The target was a polymerase beta domain protein from the Microgenomates group of bacteria, and the sequence used may be just one domain of the protein.

Target sequence: MRAVDKEEIKKRITENKDKLREFGVTKIGVFGSYVRNEQKKDSDIDLLVNFEEGKKTYRNFYNLAAFAEEVLGAEVDLLTPQSVSPYILPHIEKDIDYVQITN

The site spanned an acidic strand edge around Asp77, a nonpolar patch around Leu79 and Ile88, and a loop running from Glu52 to Thr57 into a helix bearing Tyr58, Phe61 and Tyr62. The binder was a nanobody of 120 residues, numbered here sequentially along the chain and not by an antibody scheme.

Starting nanobody: QVQLVESGGGLVQPGGSLRLSCAASGFTISLVLMSWVRQAPGEGFEWVSSITMRGRIYDGDSAKGRFTTSRDDAKNTLYLQMSNLQPEDTGVYYCATEVFYDDEDGEISWGQGTQVTVSS

The predicted pose of the binder on its target:
Amino acid sequence: MRAVDKEEIKKRITENKDKLREFGVTKIGVFGSYVRNEQKKDSDIDLLVNFEEGKKTYRNFYNLAAFAEEVLGAEVDLLTPQSVSPYILPHIEKDIDYVQITN
Amino acid sequence: QVQLVESGGGLVQPGGSLRLSCAASGFTISLVLMSWVRQAPGEGFEWVSSITMRGRIYDGDSAKGRFTTSRDDAKNTLYLQMSNLQPEDTGVYYCATEVFYDDEDGEISWGQGTQVTVSS
Repeated sequence: MRAVDKEEIKKRITENKDKLREFGVTKIGVFGSYVRNEQKKDSDIDLLVNFEEGKKTYRNFYNLAAFAEEVLGAEVDLLTPQSVSPYILPHIEKDIDYVQITN
Repeated sequence: QVQLVESGGGLVQPGGSLRLSCAASGFTISLVLMSWVRQAPGEGFEWVSSITMRGRIYDGDSAKGRFTTSRDDAKNTLYLQMSNLQPEDTGVYYCATEVFYDDEDGEISWGQGTQVTVSS
């Protein structure tokens, strides 16, 4: 079932923290249309994901994207801070809402 | 092993057009963010554009209004369509993605580049 807003996205992420830790995720940020409450019914969910040192493997990244789409019921755009440009990252971080996965 | 091979560069007159290609192997380009980056002679790298997993495009200042980034998932190939080229667009153009699992820092993996020269 599709998550319809930012609060439901954050709730489902929180409910799945144990699985997210298995992928090496330390925190996840919601940004884009969902953080601004401008999402349409077909909007992708934009996520910025931080990985634990040494855990950003292709397998973890791929499995995380598939898992997030299953949990959220929507297509996701999965980014990391290292993959975005210095121009984009500050703008994303201004309007981002994080869920901490590990302390 | 991950490989990125850029092609399509060349010599073009001001105002001309080129289409760059980046053939990827060893991974699926629609599962990661892909970028175009360029380097002018004697200068640092300049980010040109990025395309996300789901096809959202982010353009740098140099690309806005003139360059179009696209991806052909069936060919596992990234494209940069450049128009209205000017001498300041001269440089080596690279496609880039992140390095996975055998690089704990998550550094971007780059191709060898393709030369674009805009000259009369």

At the outset, the nanobody's CDR2 lay against the acidic edge, its CDR1 and framework against the nonpolar patch, and its CDR3 along the loop and helix. All structures and effects described here were computed, and none was measured in an experiment.

Round 1 put tyrosine in place of Glu104 and alanine in place of Gly106, both in CDR3, and the pair was predicted to improve binding. Glu104 had made no lasting contact, and the tyrosine only grazed the target's Lys56 and Thr57. Gly106 had brushed the target's Lys56 and Gln82, whereas the alanine rested against Lys56 and formed a backbone-to-backbone hydrogen bond with it. Alanine is less flexible than glycine and may have steadied the loop, though the two mutations were not tested apart. The nanobody's Met53 lost contact with the target's Phe61. Both mutations were carried forward.

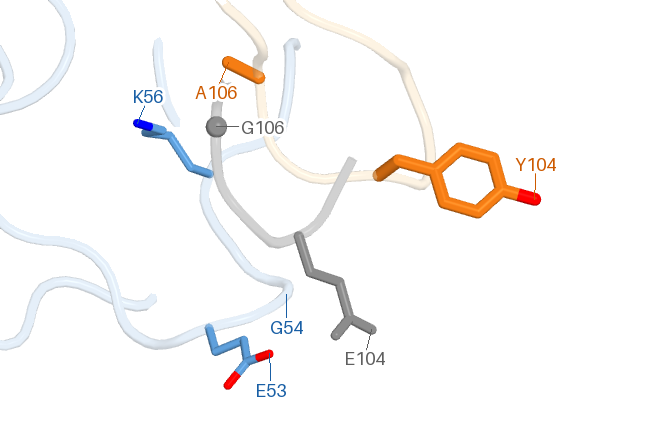
Alanine in place of Gly106 and tyrosine in place of Glu104 near the target's Glu53, Gly54 and Lys56, with old side chains in gray, new ones in orange and target residues in blue. Throughout, dashed lines are the polar contacts of just the one model drawn; the text follows the consensus of the predictions, so the two can differ.

Round 2 tried valine in place of Ser50 and lysine in place of Arg54, both in CDR2. Predicted binding was badly impaired. Position 50 merely traded a faint contact with the target's Ile88 for one with Ser83. Lysine kept the salt bridges to the target's Glu69 and Glu75 and the backbone hydrogen bond to Asp77, but lost arginine's hydrogen bond to the Val76 backbone and its packing against Asp44 and Glu75. This suggested that the broad, flat guanidinium group offered more than charge. Neither mutation was kept.

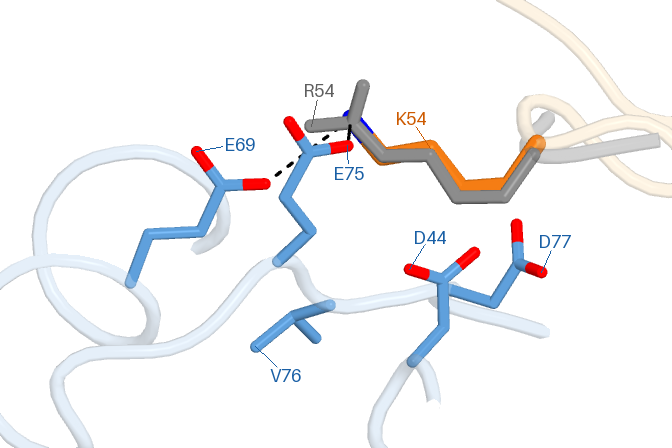
Lysine in place of Arg54, with the target's Asp44, Glu69, Glu75, Val76 and Asp77.

In round 3, tyrosine went in place of both Leu33 in CDR1 and Phe100 in CDR3, which was predicted to impair binding greatly. Leu33 had rested on the target's Leu79, and Tyr33 also reached Ser83 and Val84. Tyr100 kept the target's Tyr58 and Phe61, gave up Tyr62, and picked up Lys56 and Thr57. These contacts did not explain the drop, although extra bulk or poorly satisfied hydroxyls might have. The best design so far was unchanged.

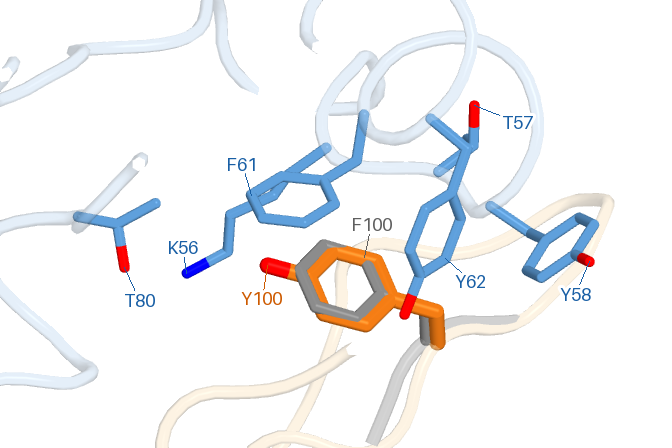
Tyrosine in place of Phe100, with the target's Lys56, Thr57, Tyr58, Phe61 and Tyr62.

Round 4 introduced alanine in place of Ser50 and leucine in place of Phe100, and was predicted to impair binding. Alanine skimmed the target's Ile88 just as serine had. Leucine still met the target's Tyr58 and Phe61 but no longer Tyr62, and the nanobody's Asp105 stopped packing against Lys56. A smaller aliphatic side chain plausibly covered this aromatic surface less well than a ring. The pair was dropped.

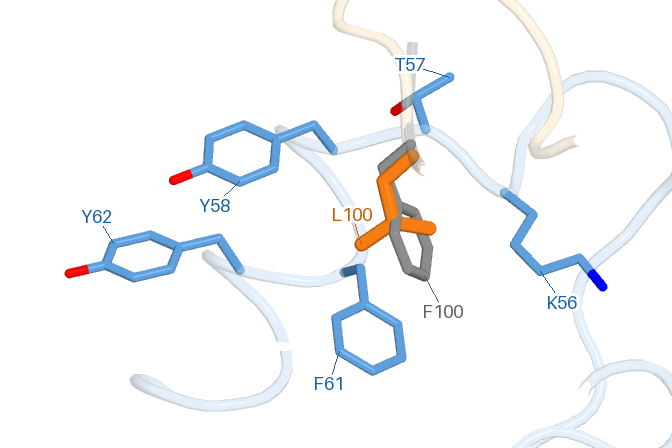
Leucine in place of Phe100, with the target's Tyr58, Phe61 and Tyr62.

With arginine in place of Ser35 in CDR1 and serine in place of Asp105 in CDR3, round 5 was predicted to impair binding severely. The variant could not be placed reliably on the target, so it had no new contacts to read. Ser35 had only brushed the target's Ser83, and arginine may have been too long for that spot. Asp105 had hydrogen-bonded to the backbone of the target's Gly54, Lys55 and Lys56. A carboxylate suits such a run of backbone amides, which a short, neutral serine would struggle to span. Both mutations were discarded.

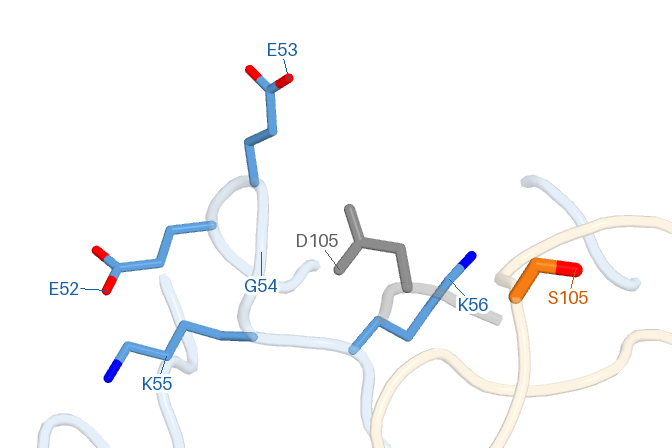
Serine in place of Asp105, laid onto the earlier design's pose beside the target's Gly54, Lys55 and Lys56.

Round 6 placed arginine in place of Gly55 in CDR2 and isoleucine in place of Glu107 in CDR3. The combination was predicted to improve binding. Neither position held a persistent contact with the target before or after, so contacts offered no explanation. Both mutations made the nanobody more positive, which might have suited the acidic parts of the site, or they may have altered the loops' shapes. This variant became the best design so far.

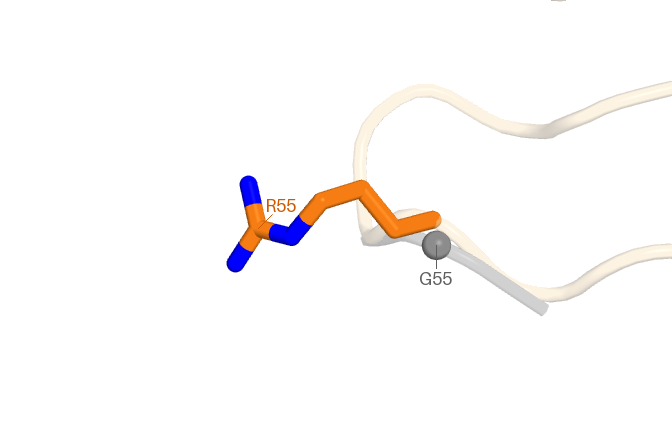
Arginine in place of Gly55, with no target residue near enough to be drawn.

Arginine in place of Glu98 and phenylalanine in place of Ile108, both in CDR3, made up round 7. Binding was predicted to be heavily impaired, and no dependable pose emerged. Glu98 had formed a salt bridge with the target's Lys56, hydrogen-bonded to Thr80, and packed against Thr80 and Ser83. Reversing its charge would have set a cation beside that lysine, a likely source of repulsion. Ile108 had only skimmed the target's Gln82 and Ser83, and its share was unknown. The pair was set aside.

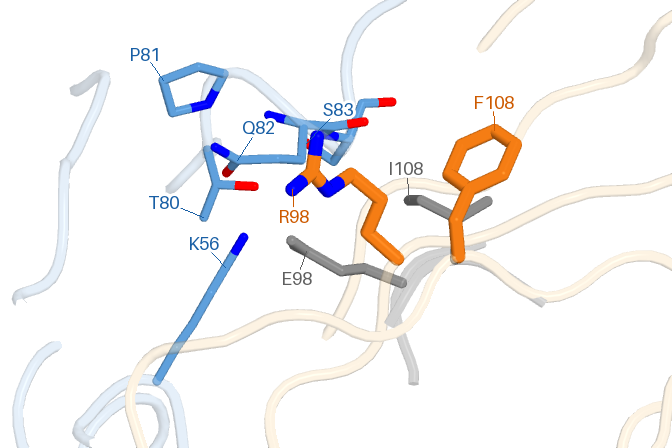
Arginine in place of Glu98 and phenylalanine in place of Ile108, laid onto the earlier design's pose with the target's Lys56, Thr80, Gln82 and Ser83.

Round 8 combined asparagine in place of Leu33 with serine in place of Asp105, and was predicted to impair binding sharply. The modelled complex was again too uncertain to interpret. Leu33 had lain against the target's Leu79 and Ser83, where a polar amide would probably be a poor substitute for a hydrocarbon. The loss of the Asp105 carboxylate could equally have been responsible. Neither mutation was retained.

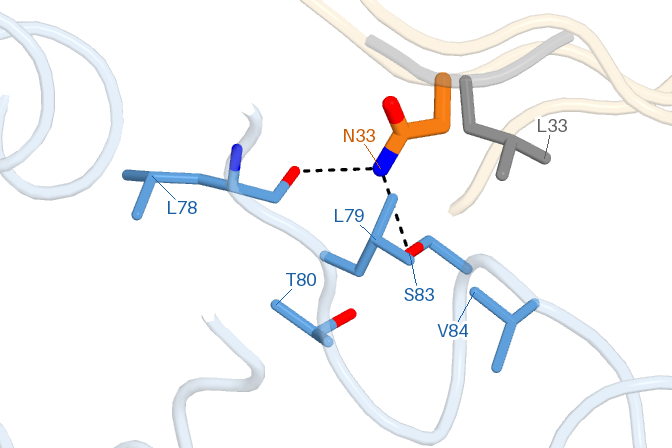
Asparagine in place of Leu33, with the target's Leu79, Ser83 and Val84.

For round 9, the mutations were tyrosine in place of Leu31 in CDR1 and histidine in place of Arg56 in CDR2. Together they impaired predicted binding. Leu31 had touched the target's Phe61 and Tyr62, while tyrosine kept only Tyr62. Arg56 had formed salt bridges with the target's Asp46 and Asp77, whereas the shorter, largely neutral histidine managed only a hydrogen bond to Asp77. The nanobody's Leu33 also lost Ser83. Both positions thus gave something up, and the best design so far stood.

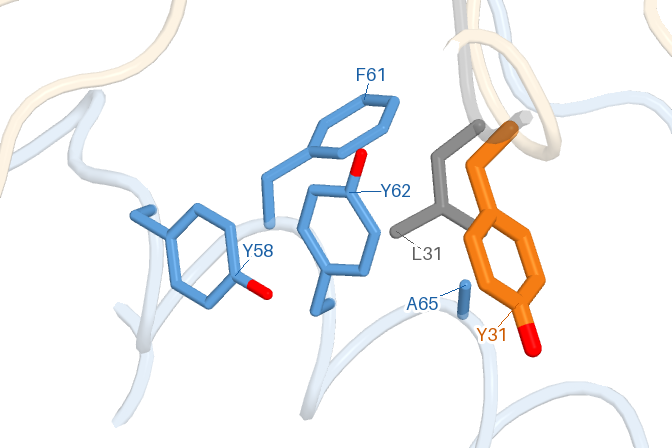
Tyrosine in place of Leu31, with the target's Tyr58, Phe61, Tyr62 and Ala65.

Round 10 used proline in place of both the nanobody's Tyr58 in CDR2 and its Asp105. A large impairment of binding was predicted, with no trustworthy placement on the target. Tyr58 had covered the target's Ile88. Proline offered neither that ring nor the carboxylate that had held the target's Gly54 to Lys56 backbone, and it may have distorted the nanobody's own backbone. The variant went no further.

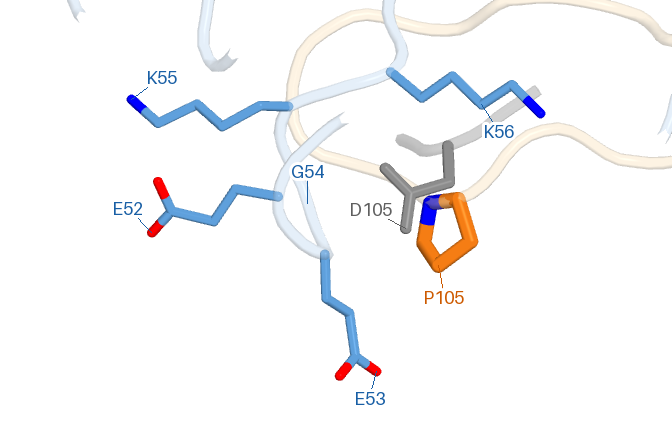
Proline in place of Asp105, laid onto the earlier design's pose beside the target's Gly54, Lys55 and Lys56.

In round 11, asparagine in place of Ser50 and alanine in place of Thr52, both in CDR2, were predicted to impair binding strongly. No reliable pose was found. Ser50 had been marginal to the interface, but Thr52 had hydrogen-bonded to the target's Asp77 and packed against Asp77 and Leu79. Alanine lacked both the hydroxyl and the branch that presumably served those roles. Both mutations were left behind.

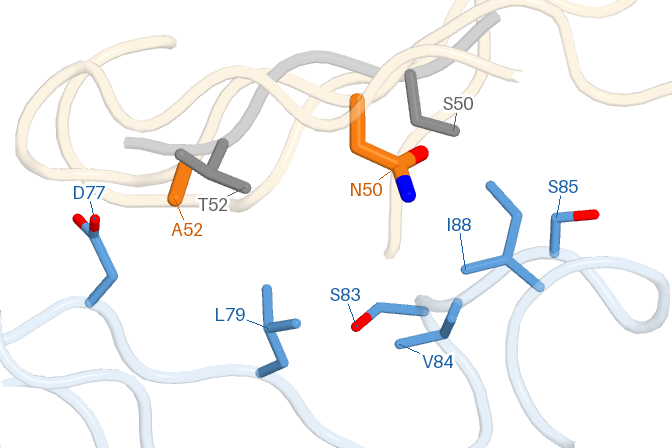
Alanine in place of Thr52 and asparagine in place of Ser50, with the target's Asp77, Leu79, Ser83 and Ile88.

Round 12 paired phenylalanine in place of Arg54 with serine in place of Asp105. Predicted binding was greatly impaired, and the nanobody's position was left uncertain. Phenylalanine could supply neither arginine's salt bridges to the target's Glu69 and Glu75 nor its side-chain hydrogen bond to Val76. Every variant carrying Ser105 had now fared very poorly, which cast suspicion on it, although it was never tested alone. This pair was also dropped.

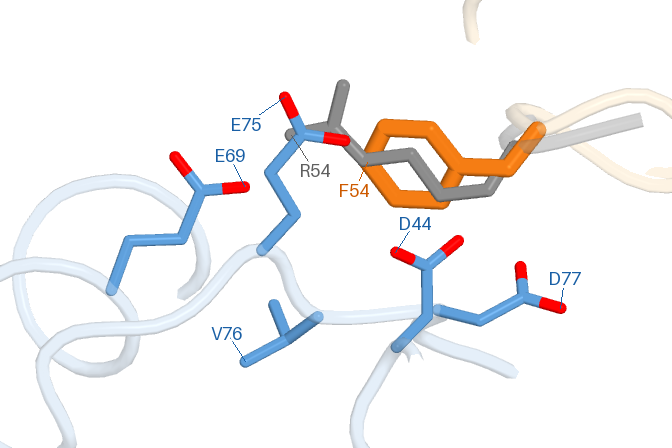
Phenylalanine in place of Arg54, with the target's Asp44, Glu69, Glu75, Val76 and Asp77.

Glutamine in place of Ser35 and lysine in place of Thr52 followed in round 13, and were predicted to impair binding severely. The variant settled into no credible pose. Lysine might seem a natural partner for the target's Asp77, but threonine had sat close against both Asp77 and Leu79, where a long, charged chain may not have fitted. Glutamine likewise added bulk near the target's Ser83. Neither was adopted.

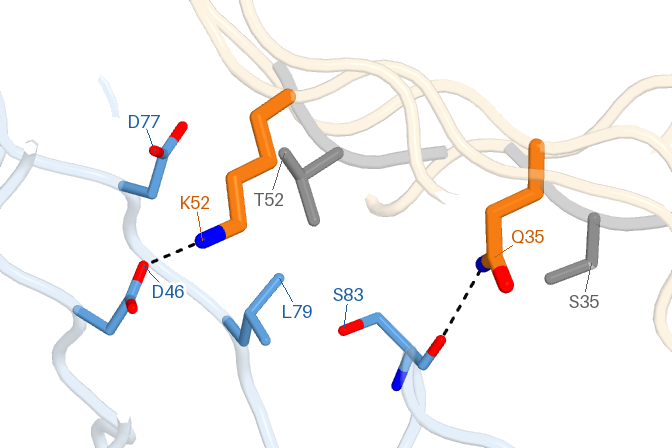
Lysine in place of Thr52 and glutamine in place of Ser35, with the target's Asp46, Asp77, Leu79 and Ser83.

Round 14 brought phenylalanine in place of the nanobody's Tyr58 and aspartate in place of Glu98. The pair was predicted to impair binding by a wide margin. Phenylalanine still covered the target's Ile88, and aspartate kept the Lys56 salt bridge and Thr80 hydrogen bond, losing only the packing against Thr80. Other CDR3 contacts shifted, however. Tyr101 moved its backbone hydrogen bond from the target's Tyr58 to Lys56, Asp102 gained contacts with the target's Thr57 and Tyr58, and Asp105 let go of Gly54. The shorter acid may have pulled the loop out of position, though the missing tyrosine hydroxyl could not be excluded. The best design so far remained.

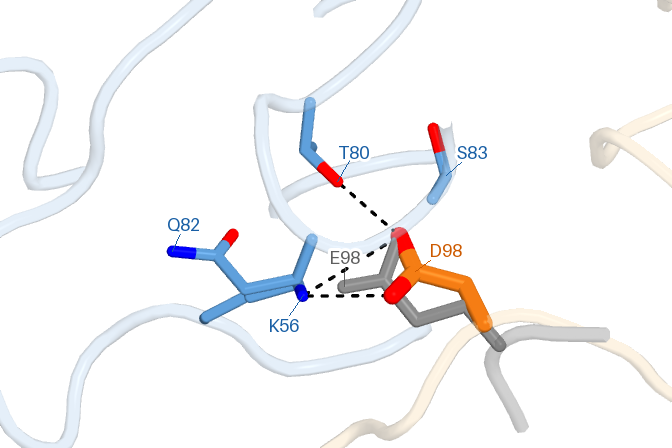
Aspartate in place of Glu98, with the target's Lys56, Thr80, Gln82 and Ser83.

Round 15 tested tryptophan in place of Ser50 and phenylalanine in place of Thr52. Binding was predicted to be drastically impaired, and the complex could not be modelled with confidence. Large rings replaced small residues facing the target's Leu79 and Ile88, probably crowding the interface, and phenylalanine removed the hydroxyl that had met Asp77. The mutations were not kept.

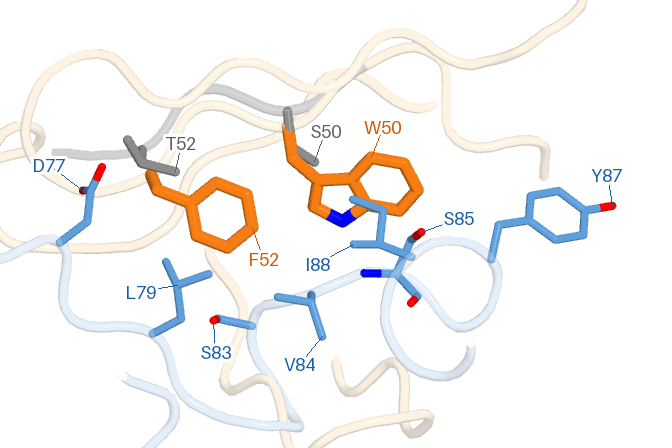
Phenylalanine in place of Thr52 and tryptophan in place of Ser50, laid onto the earlier design's pose with the target's Asp77, Leu79 and Ile88.

In round 16, serine in place of Thr52 and glutamate in place of Ile107 were predicted to impair binding. Serine preserved the hydrogen bond to the target's Asp77 but lost the packing against Asp77 and Leu79, suggesting a role for threonine's methyl group. Glu107, restored from the starting sequence, made no lasting contact, just like the isoleucine. Elsewhere, the nanobody's Arg56 came close to the like-charged Arg36 of the target, Glu98 stopped packing against Thr80, and Asp105 against Lys56. Neither mutation was carried forward.

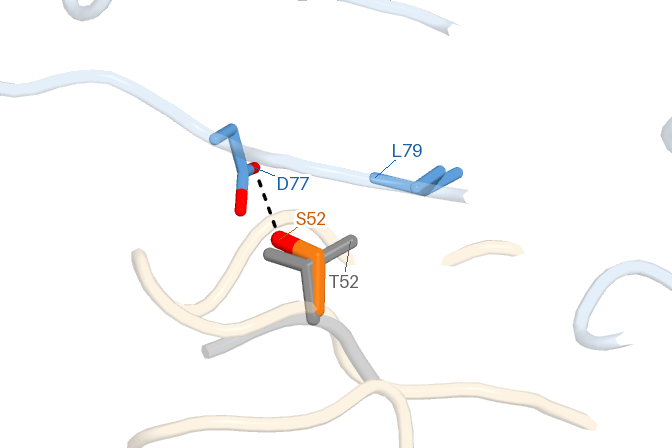
Serine in place of Thr52, with the target's Asp77 and Leu79.

The best design overall was the one from round 6, carrying Arg55, Tyr104, Ala106 and Ile107. Its predicted binding was far better than that of the starting nanobody, and its interface was modelled with moderate confidence.

Final nanobody: QVQLVESGGGLVQPGGSLRLSCAASGFTISLVLMSWVRQAPGEGFEWVSSITMRRRIYDGDSAKGRFTTSRDDAKNTLYLQMSNLQPEDTGVYYCATEVFYDDYDAIISWGQGTQVTVSS

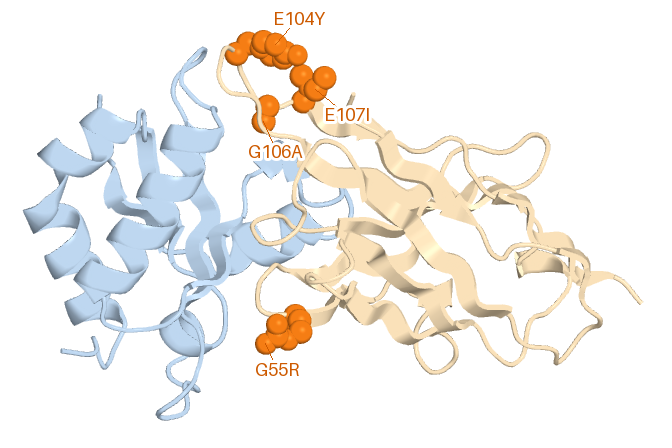
The whole final complex, with the target in pale blue, the nanobody in pale orange and the side chains that differ from the start as orange spheres.

Because mutations always came in pairs, the preference at any one position remained an inference. At the target's acidic edge, the predictions favored arginine at nanobody position 54 for Glu69, Glu75 and the Val76 backbone, and arginine at 56 for Asp46 and Asp77. Threonine at 52 supplied a compact hydroxyl and methyl for Asp77 and Leu79. Along the target's Gly54 to Lys56 loop, they favored aspartate at 105 for the backbone, a full-length glutamate at 98 for Lys56 and Thr80, and alanine at 106 against Lys56. Nonpolar contact came from the nanobody's Leu31 and Phe100 on the aromatic helix, Leu33 on Leu79, and Trp47 and Tyr58 around Ile88.

The predictions disfavored variants that enlarged the serines at 35 and 50, removed or reversed the paired charges, or introduced proline at the interface. Even conservative swaps, such as lysine for arginine or aspartate for glutamate, appeared in variants that fared much worse. The predicted gains came from positions that had begun with little or no target contact, while the established contact residues were left in place.